The binder covers a largely helical face of a DUF2124 family protein from Methanomicrobium. Nonpolar side chains line this surface, with charged and polar groups among them and a short stretch of strand along one edge.

Target sequence: MQEIERYDGITGLLRPFKKYLEDLKLPAGSQVVFYGCSGTCLPIVELLAYAARTLPCRFIFVPFLSEEKAVCLEQVEDIGMQTVSRKTCGSDGAGGADGSCGACEPIKLDAAVAVIMGGLSMKSTGIPVADALKVISKYDCKRVGVCFMGFLEKEGWADALDLDLLIDATISPVRVLKKQD

The starting design is a 67-residue minibinder: DKEVVKRLRDRLIVIIIMSKNKKLKKMARDILEDFEKTKDVKKLYKQMKKLNKILLDVLDNDEDDSN

Co-folded model of the target and the binder:
């Protein structure tokens, strides 16, 4: 992969993502599917989807590679993008005392863009890159990686998944300050 | 919902760490600090609405964090 742009700050994460999706000219209803670690990547995924919120796409989050657990990302008044259960769109499920619905059909995935969050490539997940490749190879999709500290490249995922775009944020400079005197 | 509040707190932290825009960074920090003191969820939601408008303004304008 070749570096085409370099940014400093959060706009370097969000603008290239939005721009890439705009340039694809995706048909209305096209799915943008994020694959990421539960909880830890969600703030980033929510910001990415929010930046692209005006596009006529469906934003979907899949925890790790478990496509049966896919949830939608939707704009919620005041707070921006948030994962929502498909079950809330028909809250007439009588069994859920906690407001969650157990009986809704899984989301039928047909990704136009697969977004691989870098946290999946960490060795602690135990996920082989071959499993990620198998999952996304089911779709005729563009493959986007979003990561920090070069993890997708360092773990060989960027090459193995043949990513079309990689957005990578690094922490630099790291300042070390010590009491003197 | 406690889950929503947790995600908003995490989102504020990401914005504080990653933003180079001084207004956006300061607003995100002020919101987080105020919520940690008051635990006022309704105020948090109102403040998040304002923060989101500034975030979009930063993203849509020619002002650029890139160097």
């Amino acid at each position: 992969m070749q570096e085409i742009e370099r940014y400093d700050g959060i706009t370097g994460l969000l603008r290239p993502f939005k721009k890439y999706l705009e340039d694809l000219k995706l048909p209305a209803g096209s799915q943008v599917v994020f694959y990421g670690c539960s909880g830890t990547c969600l703030p980033i995924v929510e910001l990415l989807a929010y930046a692209a919120r005006t596009l006529p796409c469906r934003f979907i989050f899949v925890p790790f590679l478990s496509e049966e657990k896919a949830v939608c990302l939707e704009q919620v008044e005041d707070i921006g993008m948030q994962t929502v259960s498909r079950k809330t769109c028909g809250s007439d499920g009588a069994g859920g005392a906690d407001g969650s619905c157990g009986a809704c059909e899984p989301i039928k995935l047909d990704a136009a863009v697969a977004v691989i969050m870098g946290g999946l490539s960490m060795k602690s997940t135990g996920i082989p890159v071959a499993d990620a490749l198998k999952v996304i190879s089911k779709y005729d999709c563009k493959r986007v990686g979003v990561c920090f500290m070069g993890f997708l490249e360092k773990e060989g995922w960027a090459d193995a998944l043949d990513l079309d775009l990689l957005i990578d944020a690094t922490i630099s400079p790291v300042r070390v300050l010590k009491k003197q005197d | 919902d406690k889950e929503v509040v947790k995600r908003l707190r995490d989102r504020l932290i990401v914005i504080i760490i990653m933003s180079k825009n001084k207004k956006l960074k300061k607003m995100a920090r002020d919101i987080l600090e105020d919520f940690e003191k008051t635990k006022d969820v309704k105020k948090l939601y109102k403040q998040m609405k304002k923060l989101n408008k500034i975030l979009l303004d930063v993203l849509d304008n020619d002002e650029d964090d890139s160097n």

All structures and effects described here come from computation, and none has been measured. Each candidate is built on the reference, the best design so far, and compared with it. Mutations are always in the binder, and target residues are marked as such.

## Candidate 1: I15F+M18N

Both positions are in the binder's first helix. I15 rests on target L47, while M18 lies against target I10, L13 and F148 and shares a backbone hydrogen bond with that I10. The candidate comes out far behind in the prediction and cannot be placed reliably on the target. Asparagine is short and polar for such a greasy patch, and phenylalanine may crowd position 15, but either could be responsible.

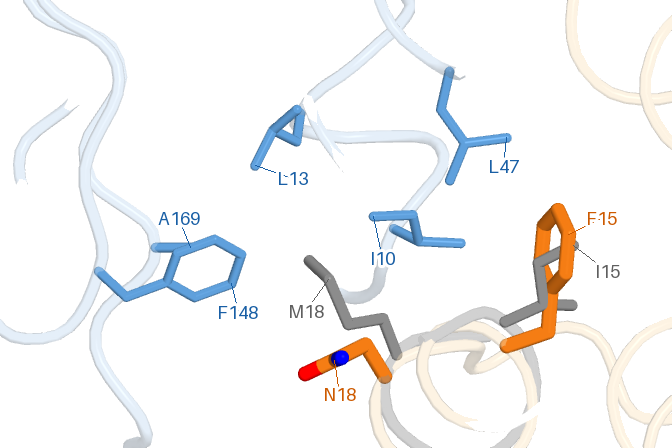
M18N and I15F near target I10, L13, L47 and F148, with old side chains in gray, new ones in orange and target residues in blue. Throughout, dashed lines are the polar contacts of just the one model drawn; some don't hold up in repeat predictions, and the text doesn't count them.

## Candidate 2: R7K+Y45E+L56F+N61D

R7 forms a salt bridge with target E46 and a hydrogen bond with target T83. In the third helix, Y45 covers target I79 and L56 meets target Y50 and R53, while loop residue N61 grazes target R15. Computed binding goes down sharply, leaving no trustworthy model of the complex. Replacing an aromatic ring with a charge beside target I79 is one plausible cost among these changes.

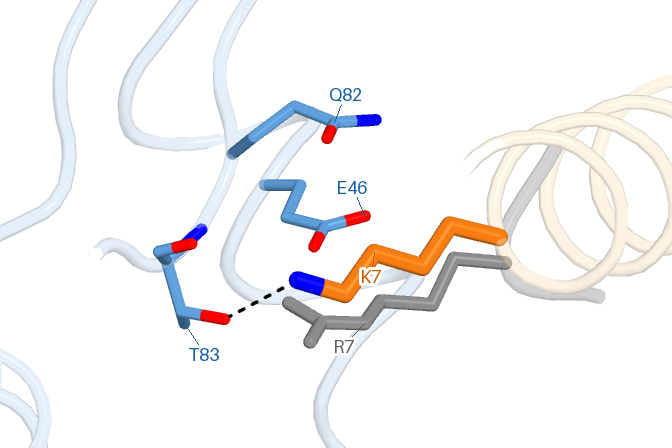
R7K with target E46, Q82 and T83.

## Candidate 3: R7Y+R11Y+M18F+E63D

Both arginines pair with target E46, and R11 also lies on target L47 and hydrogen bonds to the backbone of target I79 and M81. M18 occupies the patch around target F148, and E63 only brushes target R15. The calculation strongly disfavors this set and finds no dependable binding arrangement. Tyrosines cannot reproduce the charge pairing, which may matter, though M18F could also contribute.

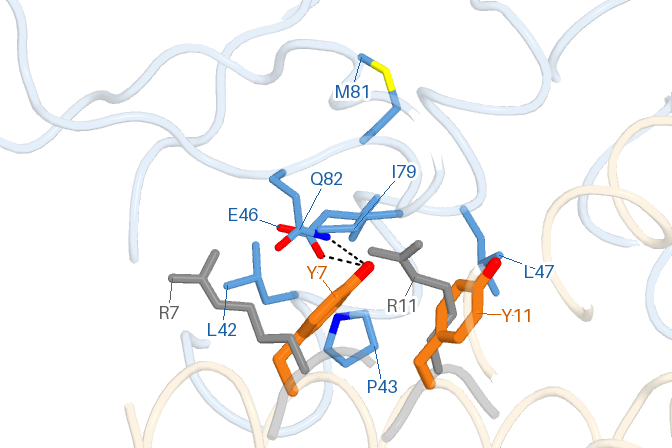
R11Y and R7Y with target residues including E46, L47, I79 and M81.

## Candidate 4: E3L+S19A+N61G+D65E

E3 has no lasting contact with the target. The others are loop residues with only glancing contacts: S19 with target I10, N61 with target R15, and D65 with target D8 through T11. These mutations are predicted to strengthen binding, and all four enter the reference.

E65 now settles on target G9 and T11 and hydrogen bonds to the backbone of target I10 and T11. The backbone of G61 bonds to target R15, while L3 and A19 add no contacts and K20 loses its salt bridge with target D8. Glutamate's extra reach and glycine's flexibility may together help the binder's tail attach.

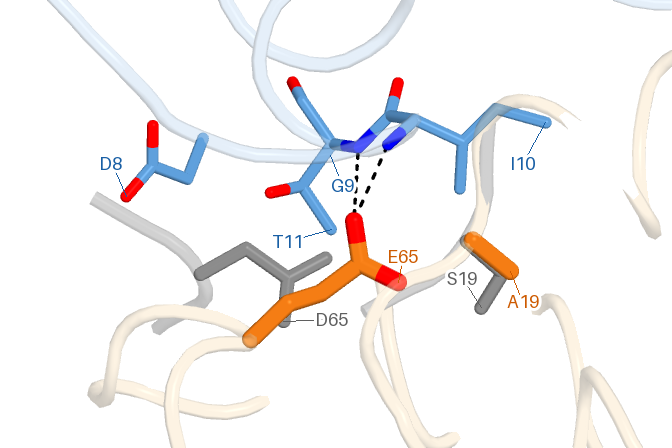
D65E and S19A beside target D8, G9, I10 and T11.

## Candidate 5: V14F+L59W

V14 sits against target I44 and L47. L59, in the third helix, contacts target T11, L14 and A51, and its backbone bonds to target R15. The pair is predicted to be very damaging.

F14 extends to target I10, L13 and F148, and W59 trades target T11 for K18. Meanwhile, R11 packs less closely on target E46, and M18 leaves target L13. The large rings probably displace neighbors that already fit, so touching more of the target need not help.

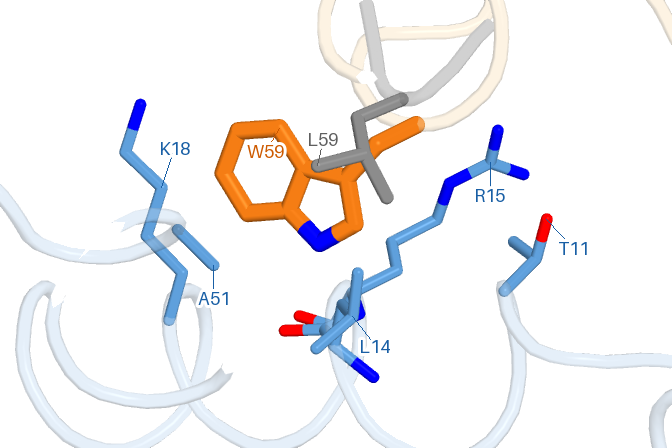
L59W among target T11, L14, R15, K18 and A51.

## Candidate 6: D1N+L3E+E63V+S66N

D1, L3 and S66 make no persistent contact, and E63 just reaches target R15. Computed binding is essentially unchanged, so the reference stays. V63 loses that faint contact and N66 skims target D8. These peripheral side chains seem to matter little, including the leucine introduced earlier at position 3.

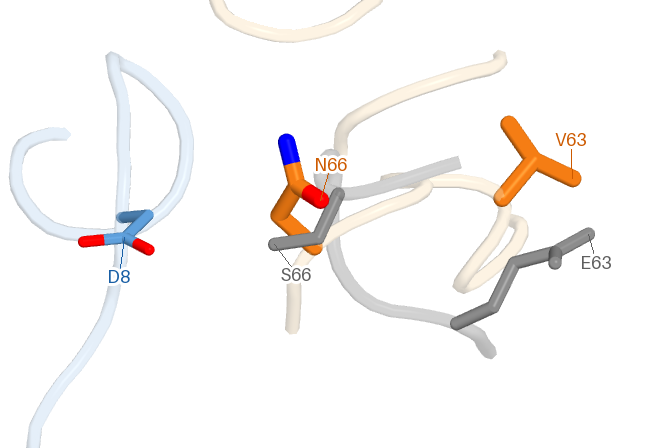
S66N and E63V, shown with target D8.

## Candidate 7: K20I+L24R

K20, in the loop after the first helix, lies over target D8 and G9. L24, in the second helix, makes marginal contact with target I10. The change is predicted to weaken binding greatly, and the binder's position becomes uncertain. Isoleucine removes a positive charge near an aspartate, and arginine may disturb the binder's own packing, but the two effects cannot be separated.

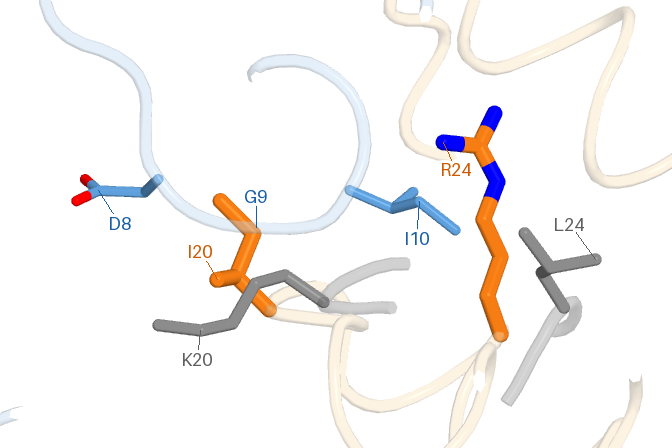
K20I and L24R near target D8, G9 and I10.

## Candidate 8: L3Y+L56F

L3 stays clear of the target, whereas L56 leans on target Y50 and R53. This candidate comes out behind in the prediction. Y3 still makes no steady contact. F56 keeps target R53 but exchanges Y50 for T54, and the backbone of N52 gains a hydrogen bond to target Y50. The poorer fit against that tyrosine is the likelier cause, since position 3 is away from the interface.

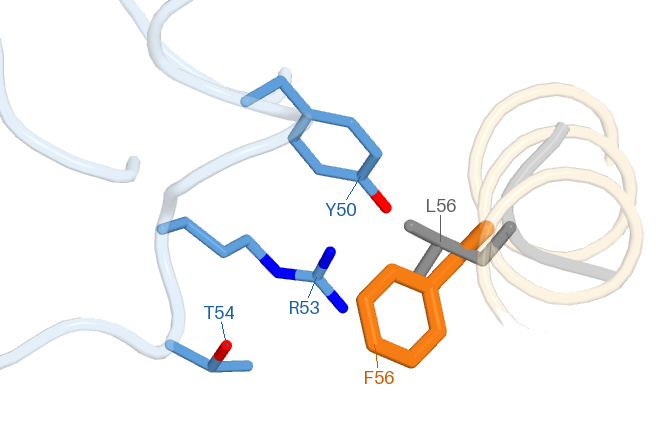
L56F with target Y50, R53 and T54.

## Candidate 9: M18Y+M48V+L59Q+E65A

M18 and L59 fill their nonpolar patches, near target F148 and A51 respectively. M48 grazes target D78, and E65 bonds to the backbone of target I10 and T11. Computed binding falls steeply, with no reliable placement of the binder. Glutamine brings polarity to a hydrophobic site, alanine cannot make glutamate's side-chain bonds, and tyrosine may be too rigid at position 18. Any of these could contribute.

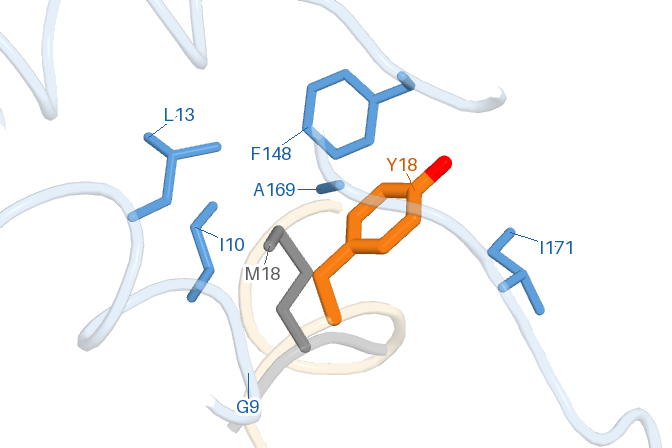
M18Y with target residues including I10, L13, F148 and A169.

## Candidate 10: R7T+D10G

In the current reference, R7 touches target L42 and hydrogen bonds to target T83, and D10 rests on target P43. The calculation favors the pair, and both mutations are carried forward.

T7 contacts target L42 and E46 and hydrogen bonds to target E46 and Q82, while G10 hardly reaches target P43. R11 gains contact with that proline and a bond to target Q82, giving up its bond to target M81. I15 picks up target I10, and V14 loses target I44. Smaller residues may let the helix seat better, and removing an aspartate near target E46 may ease repulsion.

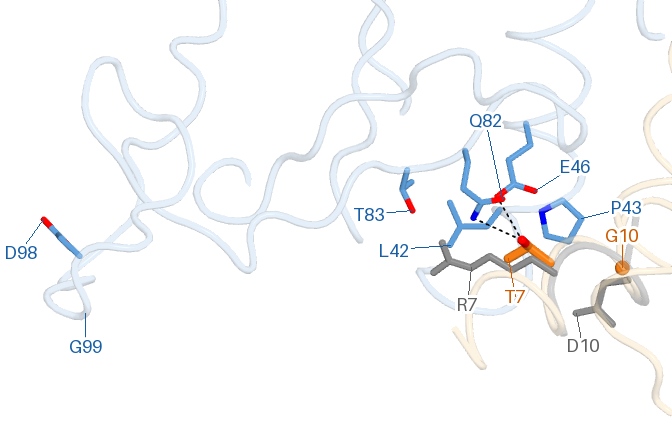
R7T and D10G with target residues including L42, P43, E46, Q82 and T83.

## Candidate 11: V4A+M48F+V58T+E65S

V4 lies on target Q82, M48 brushes target D78, and the backbone of V58 bonds to target R15. E65 holds target G9, I10 and T11. The combination is predicted to weaken binding.

S65 has no stable contact, and A4 only skims target Q82, which also loses its bonds to T7 and R11. F48 reaches target I79, but K49 loses its salt bridge with target D78. T58 keeps the backbone bond, and R11 regains target M81. The shorter side chains at 4 and 65 plausibly loosen both ends of the interface.

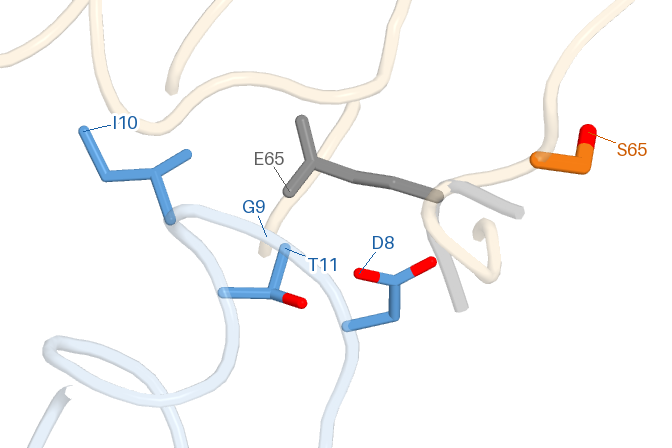
E65S beside target D8, G9, I10 and T11.

## Candidate 12: R11E+L24N

R11 runs across target P43, E46 and L47, pairing with E46 and bonding to target Q82 and the backbone of target I79. L24 only brushes target I10. The prediction puts this candidate far behind and yields no credible bound structure. Glutamate would face a like charge and could not donate arginine's hydrogen bonds. Asparagine at 24 may also unsettle the binder's fold.

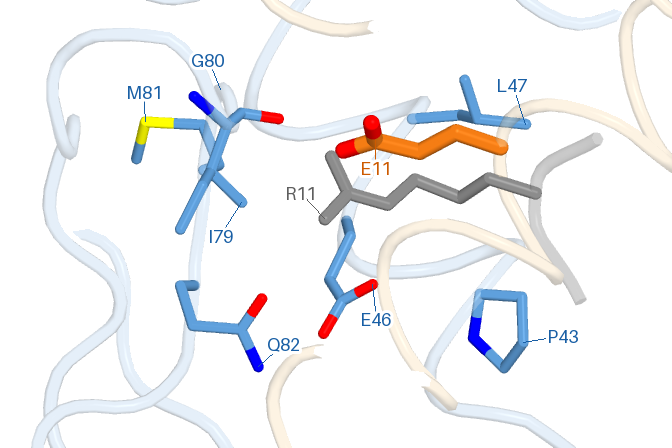
R11E, laid onto the earlier design's pose, with target residues including E46, I79 and Q82.

## Candidate 13: R9Q+N52D+V58L+E63V

R9 has no regular partner on the target, N52 lies against target Y50, and V58 and E63 bond to target R15 through their backbones. The calculation disfavors these mutations.

The mutated positions keep their contacts, so the visible changes lie elsewhere. L55 shifts from target Y50 to L14, R11 loses target Q82, and I15 loses target I10. K20 gains target G9, and D60 pairs with target K18. These mixed shifts do not clearly explain the result.

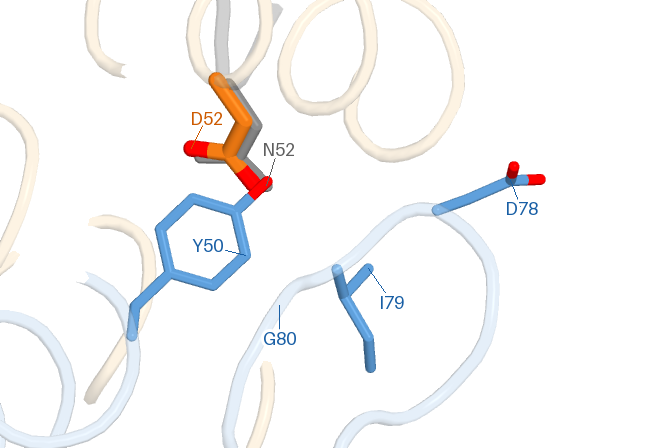
N52D with target Y50, D78, I79 and G80.

## Candidate 14: K6R+R11K

K6 makes no sustained contact, while R11 links target E46, I79 and Q82. The swaps are predicted to be tolerated, with no clear gain, and the reference is retained.

K11 preserves the packing, the salt bridge and the bond to target I79, and bonds to the backbone of target M81 in place of Q82. R6 stays off the target, M48 gains target I79, and E65 loses a bond to target T11. A long, positive hydrogen-bond donor appears sufficient at position 11.

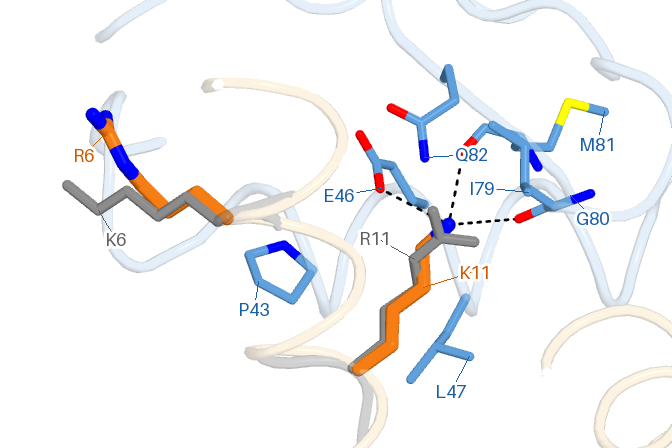
R11K and K6R with target residues including E46, I79, M81 and Q82.

## Candidate 15: L59F+E63R

L59 nestles against target T11, L14 and A51, and both it and E63 make backbone bonds to target R15. Computed binding goes down.

Both backbone bonds survive, but F59 leaves target T11 and spreads toward target R15 and K18. V14 regains target I44, and R11 loses target Q82. As with tryptophan, the ring may fit less well than leucine, although a new positive charge near target R15 could also hurt.

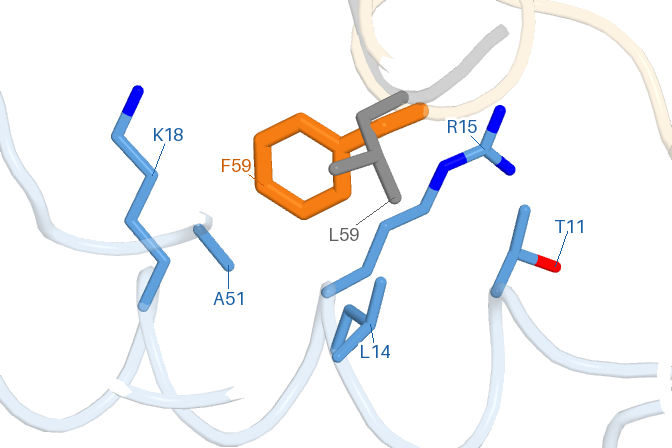
L59F among target T11, L14, R15, K18 and A51.

## The final design and what the target favors

The best design is candidate 10, which carries E3L+R7T+D10G+S19A+N61G+D65E. It comes out far ahead of the start in the prediction, with a confidently modelled interface.

Final sequence: DKLVVKTLRGRLIVIIIMAKNKKLKKMARDILEDFEKTKDVKKLYKQMKKLNKILLDVLDGDEDESN

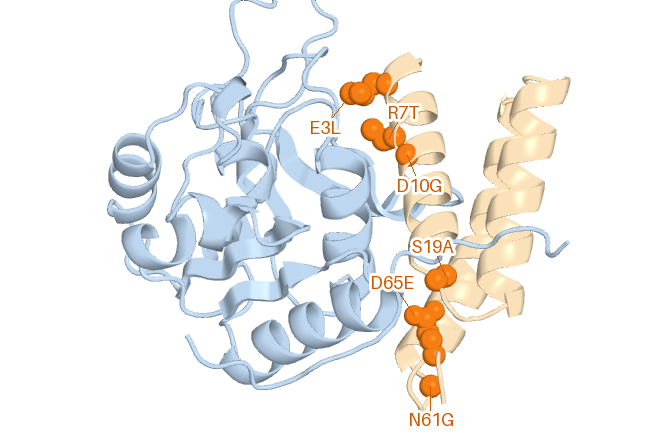
The final complex, with the target in pale blue, the binder in pale orange and side chains that differ from the start as orange spheres.

The predictions favor a long, positive side chain at binder position 11, arginine or lysine, to pair with target E46 and bond to the backbone around target I79. Nearby, they favor threonine at 7 together with glycine at 10. In the tail, they favor glutamate at 65, reaching the backbone of target I10 and T11, alongside glycine at 61, one of several residues whose backbones hold target R15.

The nonpolar surface appears best served by aliphatic side chains and flexible methionine: V14 on target L47, I15 on target I10, M18 against target I10, L13 and F148, L56 on target Y50, and L59 between target T11, L14 and A51. At the edges, the final model keeps V4 on target Q82, L8 and Y45 on target I79, and K20 and K49 paired with target D8 and D78 respectively.

The calculations argue against aromatic rings at 14, 15, 18, 56 and 59, polar residues at 18 and 59, loss of the positive charge at 11, and short side chains at 65. Every candidate combines several mutations, so these preferences are inferences, best supported where a pattern recurs, as at positions 11, 18 and 59.